The target was a DUF2911 domain-containing protein, or possibly one domain of it, with this sequence: MKTLARCTLLALAFATALPAIAQDAPMTDHGKSVNGKPLASPAATAEATLDGKTITIKYNSPRMRGRKIMGDLVPYGKEWRTGANPATILITPVDLKIGDLTVPAGTYTLFTLPSAGEWQFIVSKKTGEWGIPYPAGSDFGRTPMMKRELSSPLEDMTIAFEHTEGNKTQLHVKWETTDVYVPVVAQ

Its binding site consisted mostly of loops, mixing hydrophobic patches with charged side chains. The binder was a nanobody that started as: QVQLVESGGGLVQAGGSLRLSCAASGFTISGYVQAWYRQAPGKEREWVAAIYGSGGNTRYADSVKGRFTISRDNAKNTVYLQMNSLKPEDTAVYYCNVIDPLDDFGKIKYWGQGTQVTVSA

The two are predicted to dock like this:
Amino acid sequence: MKTLARCTLLALAFATALPAIAQDAPMTDHGKSVNGKPLASPAATAEATLDGKTITIKYNSPRMRGRKIMGDLVPYGKEWRTGANPATILITPVDLKIGDLTVPAGTYTLFTLPSAGEWQFIVSKKTGEWGIPYPAGSDFGRTPMMKRELSSPLEDMTIAFEHTEGNKTQLHVKWETTDVYVPVVAQ
Amino acid sequence: QVQLVESGGGLVQAGGSLRLSCAASGFTISGYVQAWYRQAPGKEREWVAAIYGSGGNTRYADSVKGRFTISRDNAKNTVYLQMNSLKPEDTAVYYCNVIDPLDDFGKIKYWGQGTQVTVSA
């Protein structure tokens, strides 16, 4: 095999948090370790129960680690798999109204389009994806997100459901000082 | 489609300078780590320099510190390696690569085809 494949983590030196190049290439498993080490971006799950039906988001949660995030690590104007490692998964047992989208029950990949201004929430029908390259042509739809600034930087990227009441909630994506969200209503 | 193209290599006398370029197409280099590696005949590929972050944070292998400078131009989607005070031991094929810093598994890693640098005594 390639004697050159030993571009070791140690040889890079500048981002000691970056893992060694793994020989196993998991595509869809948010919970696995790499080479016996914990993931730098651990698996996470967000859930909301809307009138007895549970909506689930599965993702990997990256950390800032002293890096500038918005507009840099997460470029503006480029579709982002909204997390680390395999793309973020949305699972819903019921039809949802997400912003202005009516999204049938099912499993989808969640992307966002980061912006210095208004972000877009993107529902993709292409599942089981890493999310790079972006699976263009597979969009179910996009809807604008609201944005607010957090009072202090959030080290861990966090997807959360907030203000859940009955069949309604807000789906939030937070990292650094950015909090973007959309209303979600079970149908 | 993703492509990295190195250029700027050539033959130069010891003490001379070269500037390597790595032009990216099919993706935007902002948000990634860019690095230069080199491989001499019969040797393993070794890391040379890296650049990351919005402020252009840089790191260098000890063998090139003070002589080489990595830089990038995000508007041109291009990363550079300025090589000064070249020595015969700098003779190698130079490769650029791009690594996704949100990827624990190394799934997203792109390499160019390389550019030859030859430093004569």

Residues are numbered sequentially along each chain, not by an antibody scheme. At the start, the binder's CDR3 loop lay against target Arg81, Asn85 and Trp130, while CDR2 met target Asp72. All structures and outcomes were computed rather than measured, with each effect resting on how a structure prediction model rated the interface.

## Variant 1: F105D+K109N

This CDR3 pair was predicted to bind worse than the starting design, which remained the running best. Binder Phe105 had rested against target Val34, Leu39, Asn85 and Trp130; aspartate exchanged that largely hydrophobic patch for a hydrogen bond to target Ser33. Binder position 109 lost its contact with target Ile21, and the pose shifted. Lost nonpolar packing was a plausible cost of either edit.

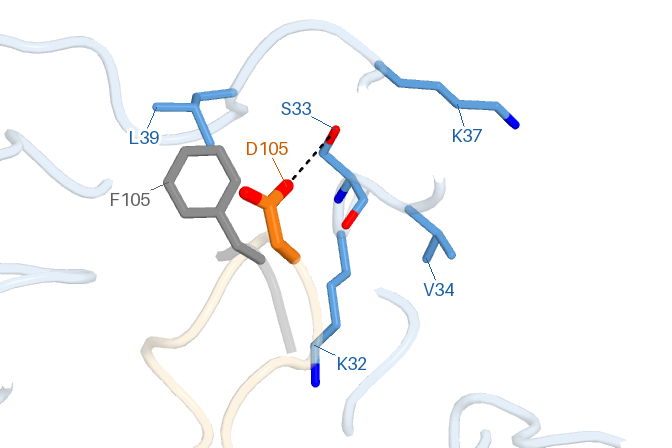
F105D near target Ser33, Val34 and Leu39, with the old binder laid onto the new pose (old side chain gray, new orange, target blue). These views use one predicted model apiece and draw its polar contacts as dashes; the text follows the consensus of the predictions, so the two can differ.

## Variant 2: D100S+D103E

Predicted binding was far worse with these CDR3 edits. Binder Asp100 had formed a salt bridge with target Arg81, and binder Asp103 had leaned on target Trp130. The variant could not be placed reliably, so its contacts were unknown, though removing the charge that paired with the arginine may have hurt.

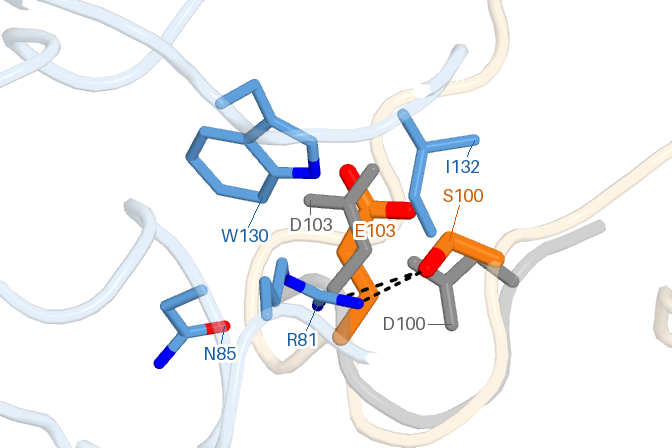
D100S+D103E with target Arg81, Asn85, Trp130 and Ile132.

## Variant 3: V33M

V33M, in CDR1, left predicted binding about the same and was not kept. Methionine touched target Phe14 as valine had, suggesting that either hydrophobic side chain could serve there.

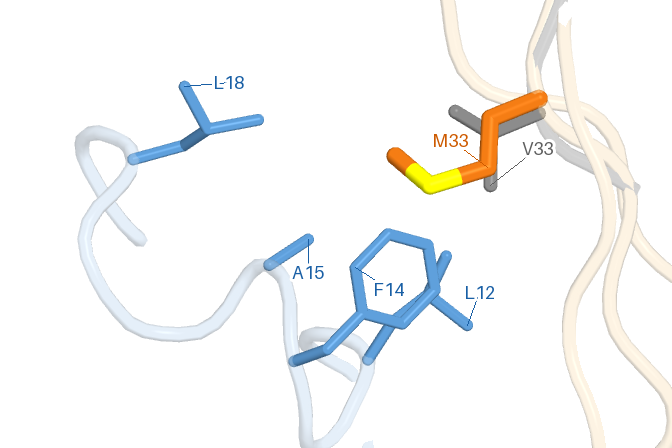
V33M beside target Leu12, Phe14 and Leu18.

## Variant 4: G53N+D103R

The nanobody carrying G53N+D103R was predicted to bind about as well as the running best, which stayed in place. In CDR2, Asn53 reached target Pro75 and made a backbone hydrogen bond to target Asp72. Binder Arg103 still lay against target Trp130 despite the reversed charge, while binder Lys107 and Ile108 left that ring. Gains and losses may have cancelled.

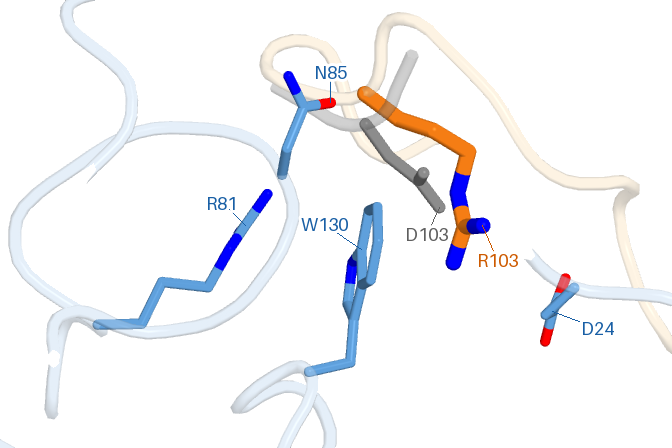
D103R near target Asp24, Arg81 and Trp130.

## Variant 5: I99L+F105L

These CDR3 edits made little difference to predicted binding and were dropped. Binder Ile99 had only grazed target Leu12, and its replacement had no lasting partner. Binder Leu105 retained target Val34 and Trp130 but lost Leu39 and Asn85, so a smaller hydrophobic group seemed tolerable on this patch.

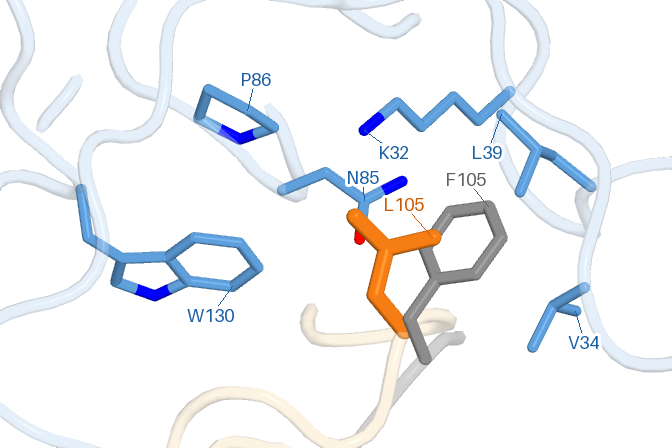
F105L among target Val34, Leu39 and Trp130, with the old binder laid onto the new pose.

## Variant 6: D100L+P101K

With D100L+P101K, the nanobody was predicted to bind far worse, and no dependable pose emerged. Leucine could not replace the salt bridge to target Arg81. Lysine put a flexible, positive side chain where the binder's rigid proline had met target Leu73. Either change could have unsettled CDR3.

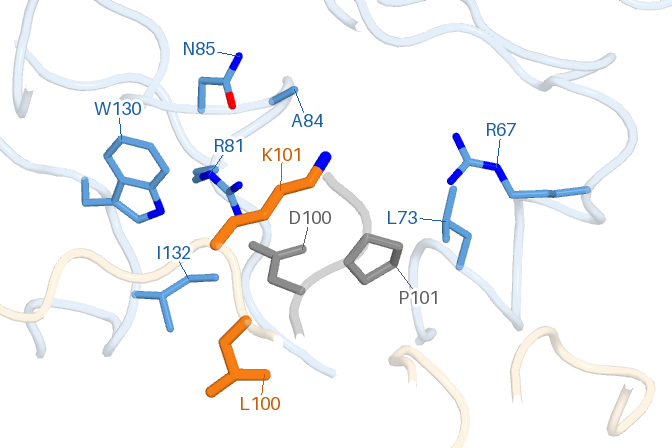
D100L+P101K laid onto the earlier pose, near target Arg67, Leu73 and Arg81.

## Variant 7: K107G+K109Q

Replacing these CDR3 lysines gave worse predicted binding. Binder Lys107 had lain along target Met27 and Trp130, and binder Lys109 against target Ile21; neither replacement held a stable contact. Given those hydrophobic partners, the lysines probably contributed through their long carbon chains.

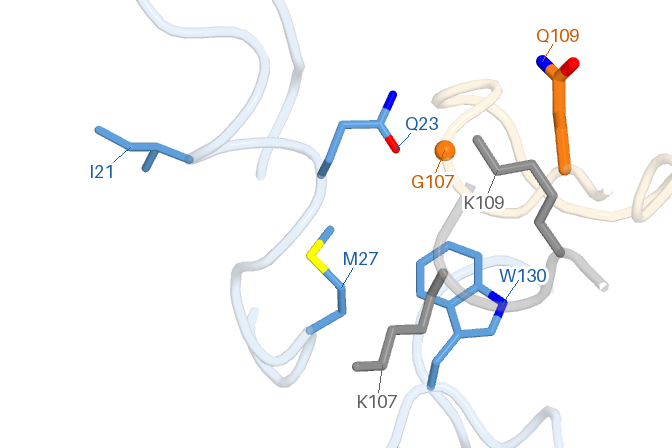
K107G+K109Q with target Ile21, Met27 and Trp130.

## Variant 8: S54D+L102W

This combination was predicted to bind far worse, and its placement was uncertain. In CDR2, Ser54 had hydrogen-bonded to target Asp72, which another aspartate might repel. In CDR3, Leu102 had occupied a pocket lined by target Pro62, Leu73, Trp80 and Ala84, where tryptophan may have been too bulky. The two effects could not be separated.

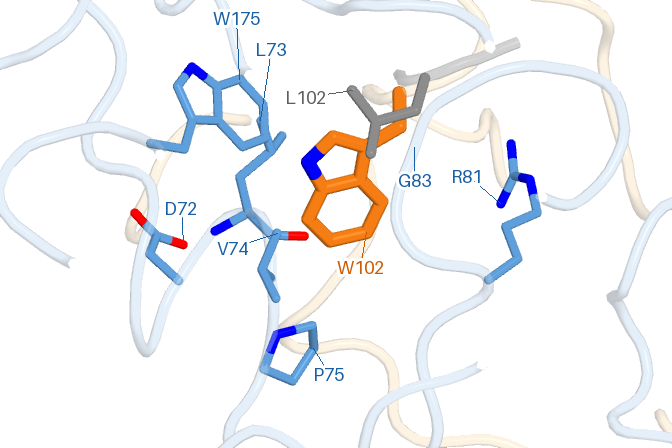
L102W laid onto the earlier pose, near target Leu73, Val74 and Trp175.

## Variant 9: L102F+F105Y

L102F+F105Y was predicted to bind better and became the running best. Binder Phe102 preserved the backbone hydrogen bonds to target Arg81 and Asn85, and reached target Val74 and Trp175 while leaving Trp80. Binder Tyr105 kept the partners of the phenylalanine it replaced. Fuller occupation of the hydrophobic pocket was a reasonable explanation, although the pose also moved and neither edit was tested alone.

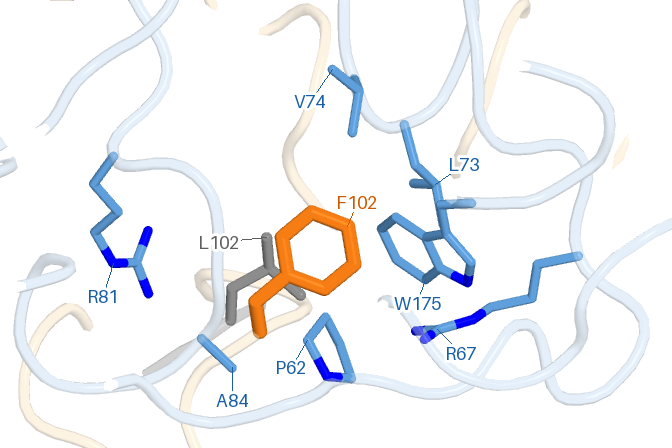
L102F among target Pro62, Leu73, Val74, Ala84 and Trp175.

## Variant 10: Y32G

Y32G made predicted binding worse than that of the new running best. This CDR1 tyrosine had rested on target Ile132, whereas glycine merely brushed target Leu73. The shifted binder picked up contacts elsewhere, but they apparently did not make up for the missing ring.

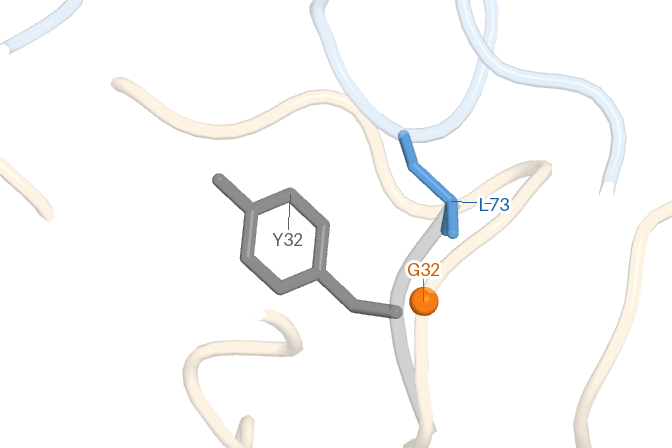
Y32G near target Leu73, with the old binder laid onto the new pose.

## Variant 11: D103L+I108T

The prediction for this CDR3 pair was far worse binding, without a trustworthy pose. Both original residues had touched target Trp130, and binder Ile108 had also met target Ile132. Smaller, polar threonine may have covered that surface poorly, though leucine could have been responsible too.

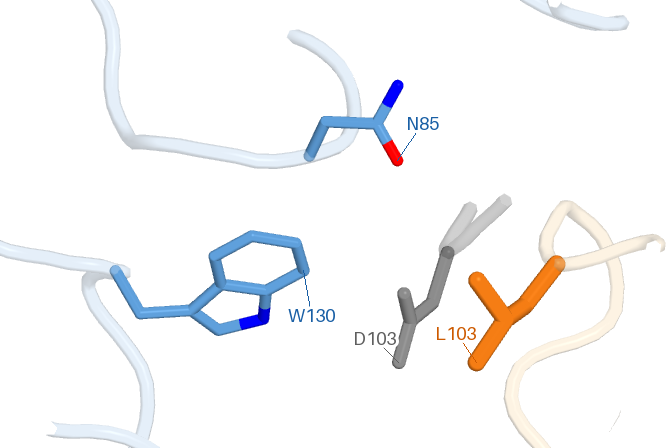
D103L laid onto the earlier pose, beside target Asn85 and Trp130.

## Variant 12: S30E+D103Y

Together, these edits were predicted to bind worse. In CDR1, Glu30 made fuller contact with target Pro75 and Lys78 than serine had, and binder Tyr103 stayed on target Trp130. However, binder Pro101, Lys107 and Ile108 lost their respective contacts with target Arg67, Trp130 and Ile132, which perhaps outweighed gains in CDR1 and CDR2.

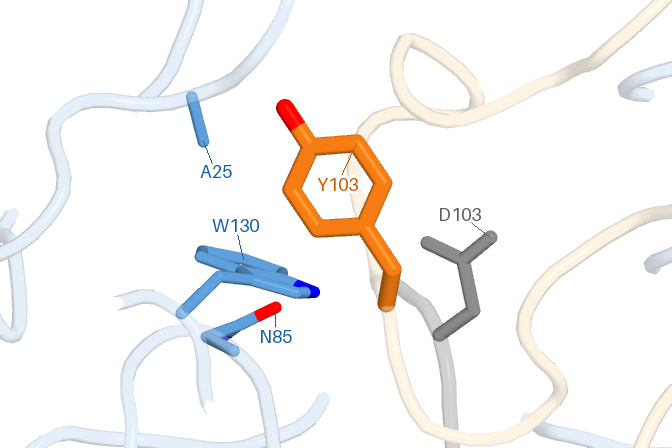
D103Y with target Ala25, Asn85 and Trp130.

## Variant 13: D104S+K107M

Modelled binding worsened with D104S+K107M. Binder Ser104 still hydrogen-bonded to target Asn85, but lost aspartate's packing and its bonds to the backbone of target Ala40 and Ser41. Binder Met107 stayed against target Ala25 and Trp130. A carboxylate suits backbone amides well, making its removal the likelier, though unproven, cause.

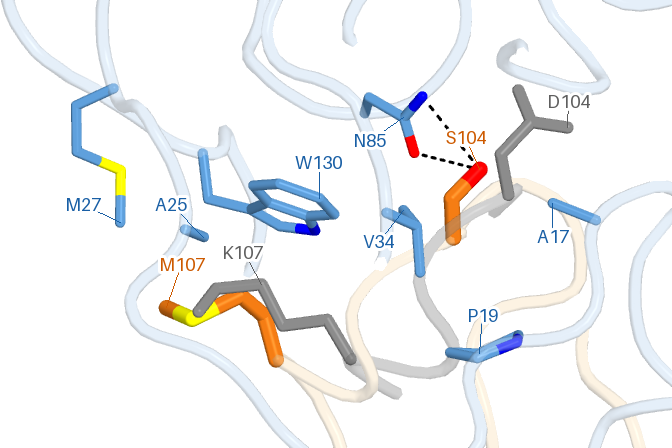
D104S+K107M near target Ala25, Met27, Asn85 and Trp130.

## Variant 14: S54L+D104G

This variant was predicted to bind far worse and could not be positioned with confidence. Glycine removed the binder side chain that had gripped the target's Leu39 to Ser41 stretch. Leucine added nonpolar bulk where the CDR2 backbone had bonded to target Asp72. Both edits plausibly disrupted polar contacts.

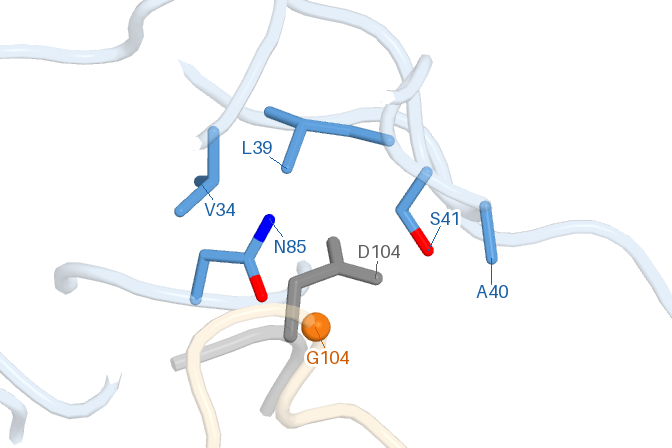
D104G beside target Leu39, Ala40, Ser41 and Asn85.

## Variant 15: Y52I+I99Y

Better binding was predicted for Y52I+I99Y, and both edits joined the running best. In CDR2, Tyr52 had pressed against target Arg67 and Leu73, whereas isoleucine only skimmed the surface. Binder position 99 had no persistent contact before or after, so local contacts did not explain the gain. The effect may have been indirect: binder Tyr32 regained a hydrogen bond to target Lys78, and binder Ser54 bonded to the backbone of target Gly71 and Asp72.

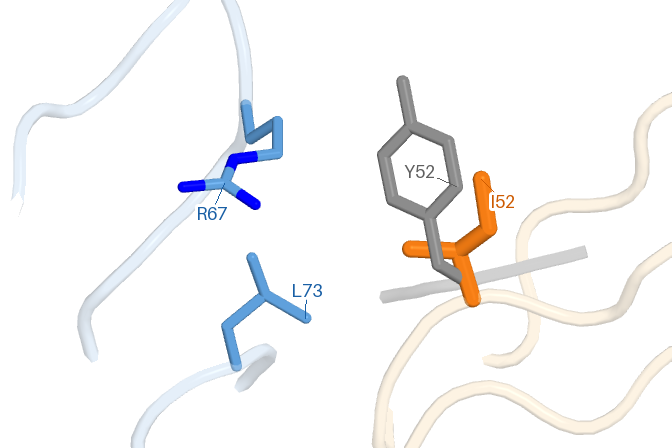
Y52I beside target Arg67 and Leu73.

## Variant 16: F102M

The F102M nanobody was predicted to bind worse. Methionine kept the backbone hydrogen bonds and most pocket contacts, but traded target Leu73 for Trp80, and binder Tyr32 lost its bond to target Lys78. A rigid, flat ring seemed to suit this pocket more than a flexible chain did.

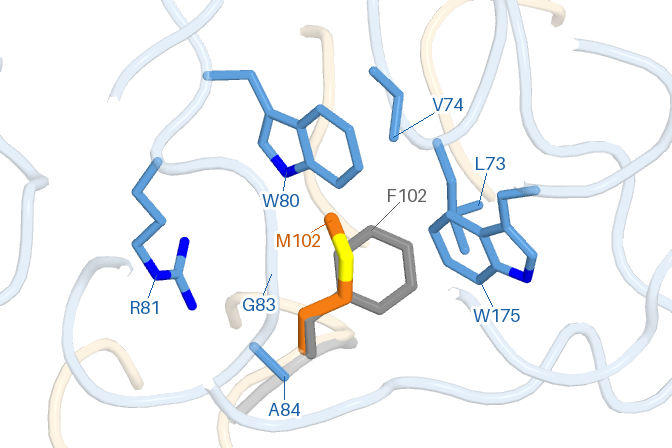
F102M among target Leu73, Trp80, Ala84 and Trp175.

## Variant 17: G55Y

G55Y, in CDR2, led to better predicted binding and was carried forward. Tyrosine retained glycine's backbone hydrogen bond to target Asp72 and added packing against target Lys68, Gly71 and Asp72. Although binder Ser54 lost its bond to target Gly71, the ring probably helped by covering more of this loop without moving the binder.

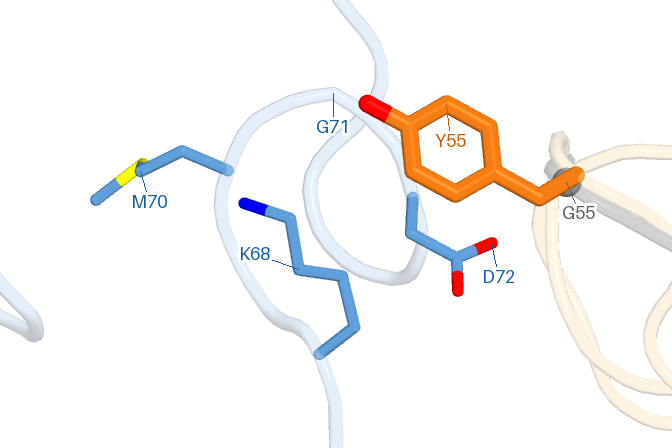
G55Y against target Lys68, Gly71 and Asp72.

## Variant 18: G53L

With G53L, predicted binding became far worse, and the edit was discarded. Binder Gly53 had lightly touched target Asp72 and Leu73; leucine found no stable partner. The pose shifted, and binder Ser54 and Tyr55 lost backbone hydrogen bonds to target Asp72. Since asparagine had been tolerated in an earlier pair, the trouble may have been leucine's nonpolar bulk rather than a strict need for glycine.

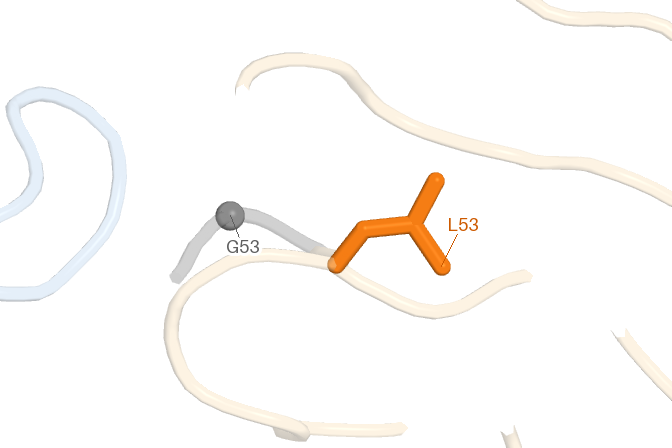
G53L, with the old binder laid onto the new pose and no target residue close enough to draw.

## The final design

The overall best was variant 17, which carried Y52I+G55Y+I99Y+L102F+F105Y. It was predicted to bind far better than the start, with a confidently modelled interface. Its sequence was: QVQLVESGGGLVQAGGSLRLSCAASGFTISGYVQAWYRQAPGKEREWVAAIIGSYGNTRYADSVKGRFTISRDNAKNTVYLQMNSLKPEDTAVYYCNVYDPFDDYGKIKYWGQGTQVTVSA

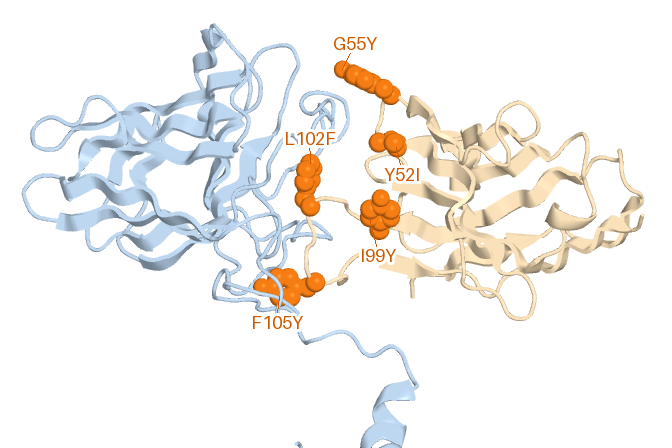
The final complex, with the target pale blue, the binder pale orange and the side chains changed from the start as orange spheres.

## What the predictions favored

The predictions favored a binder anchored through CDR3. Phenylalanine at 102 suited the pocket formed by target Pro62, Leu73, Ala84 and Trp175, and an aromatic or hydrophobic residue at 105 suited target Val34 and Trp130. The best design retained Asp100 opposite target Arg81, Asp104 against the backbone of target Ala40 and Ser41, and the carbon-rich Lys107 and Ile108 around target Trp130, although support for these came from paired edits. Beyond CDR3, the predictions favored tyrosines at binder positions 32 and 55, with small, polar Ser54 bonding to target Asp72. Binder Ile52 and Tyr99 helped as a pair, for unclear reasons.

On the binder, the predictions argued against methionine at 102, glycine at 32 and especially leucine at 53. Paired edits also cautioned against removing the aspartate at 100 or 104, placing one at 54 or 105, or enlarging 102 to tryptophan.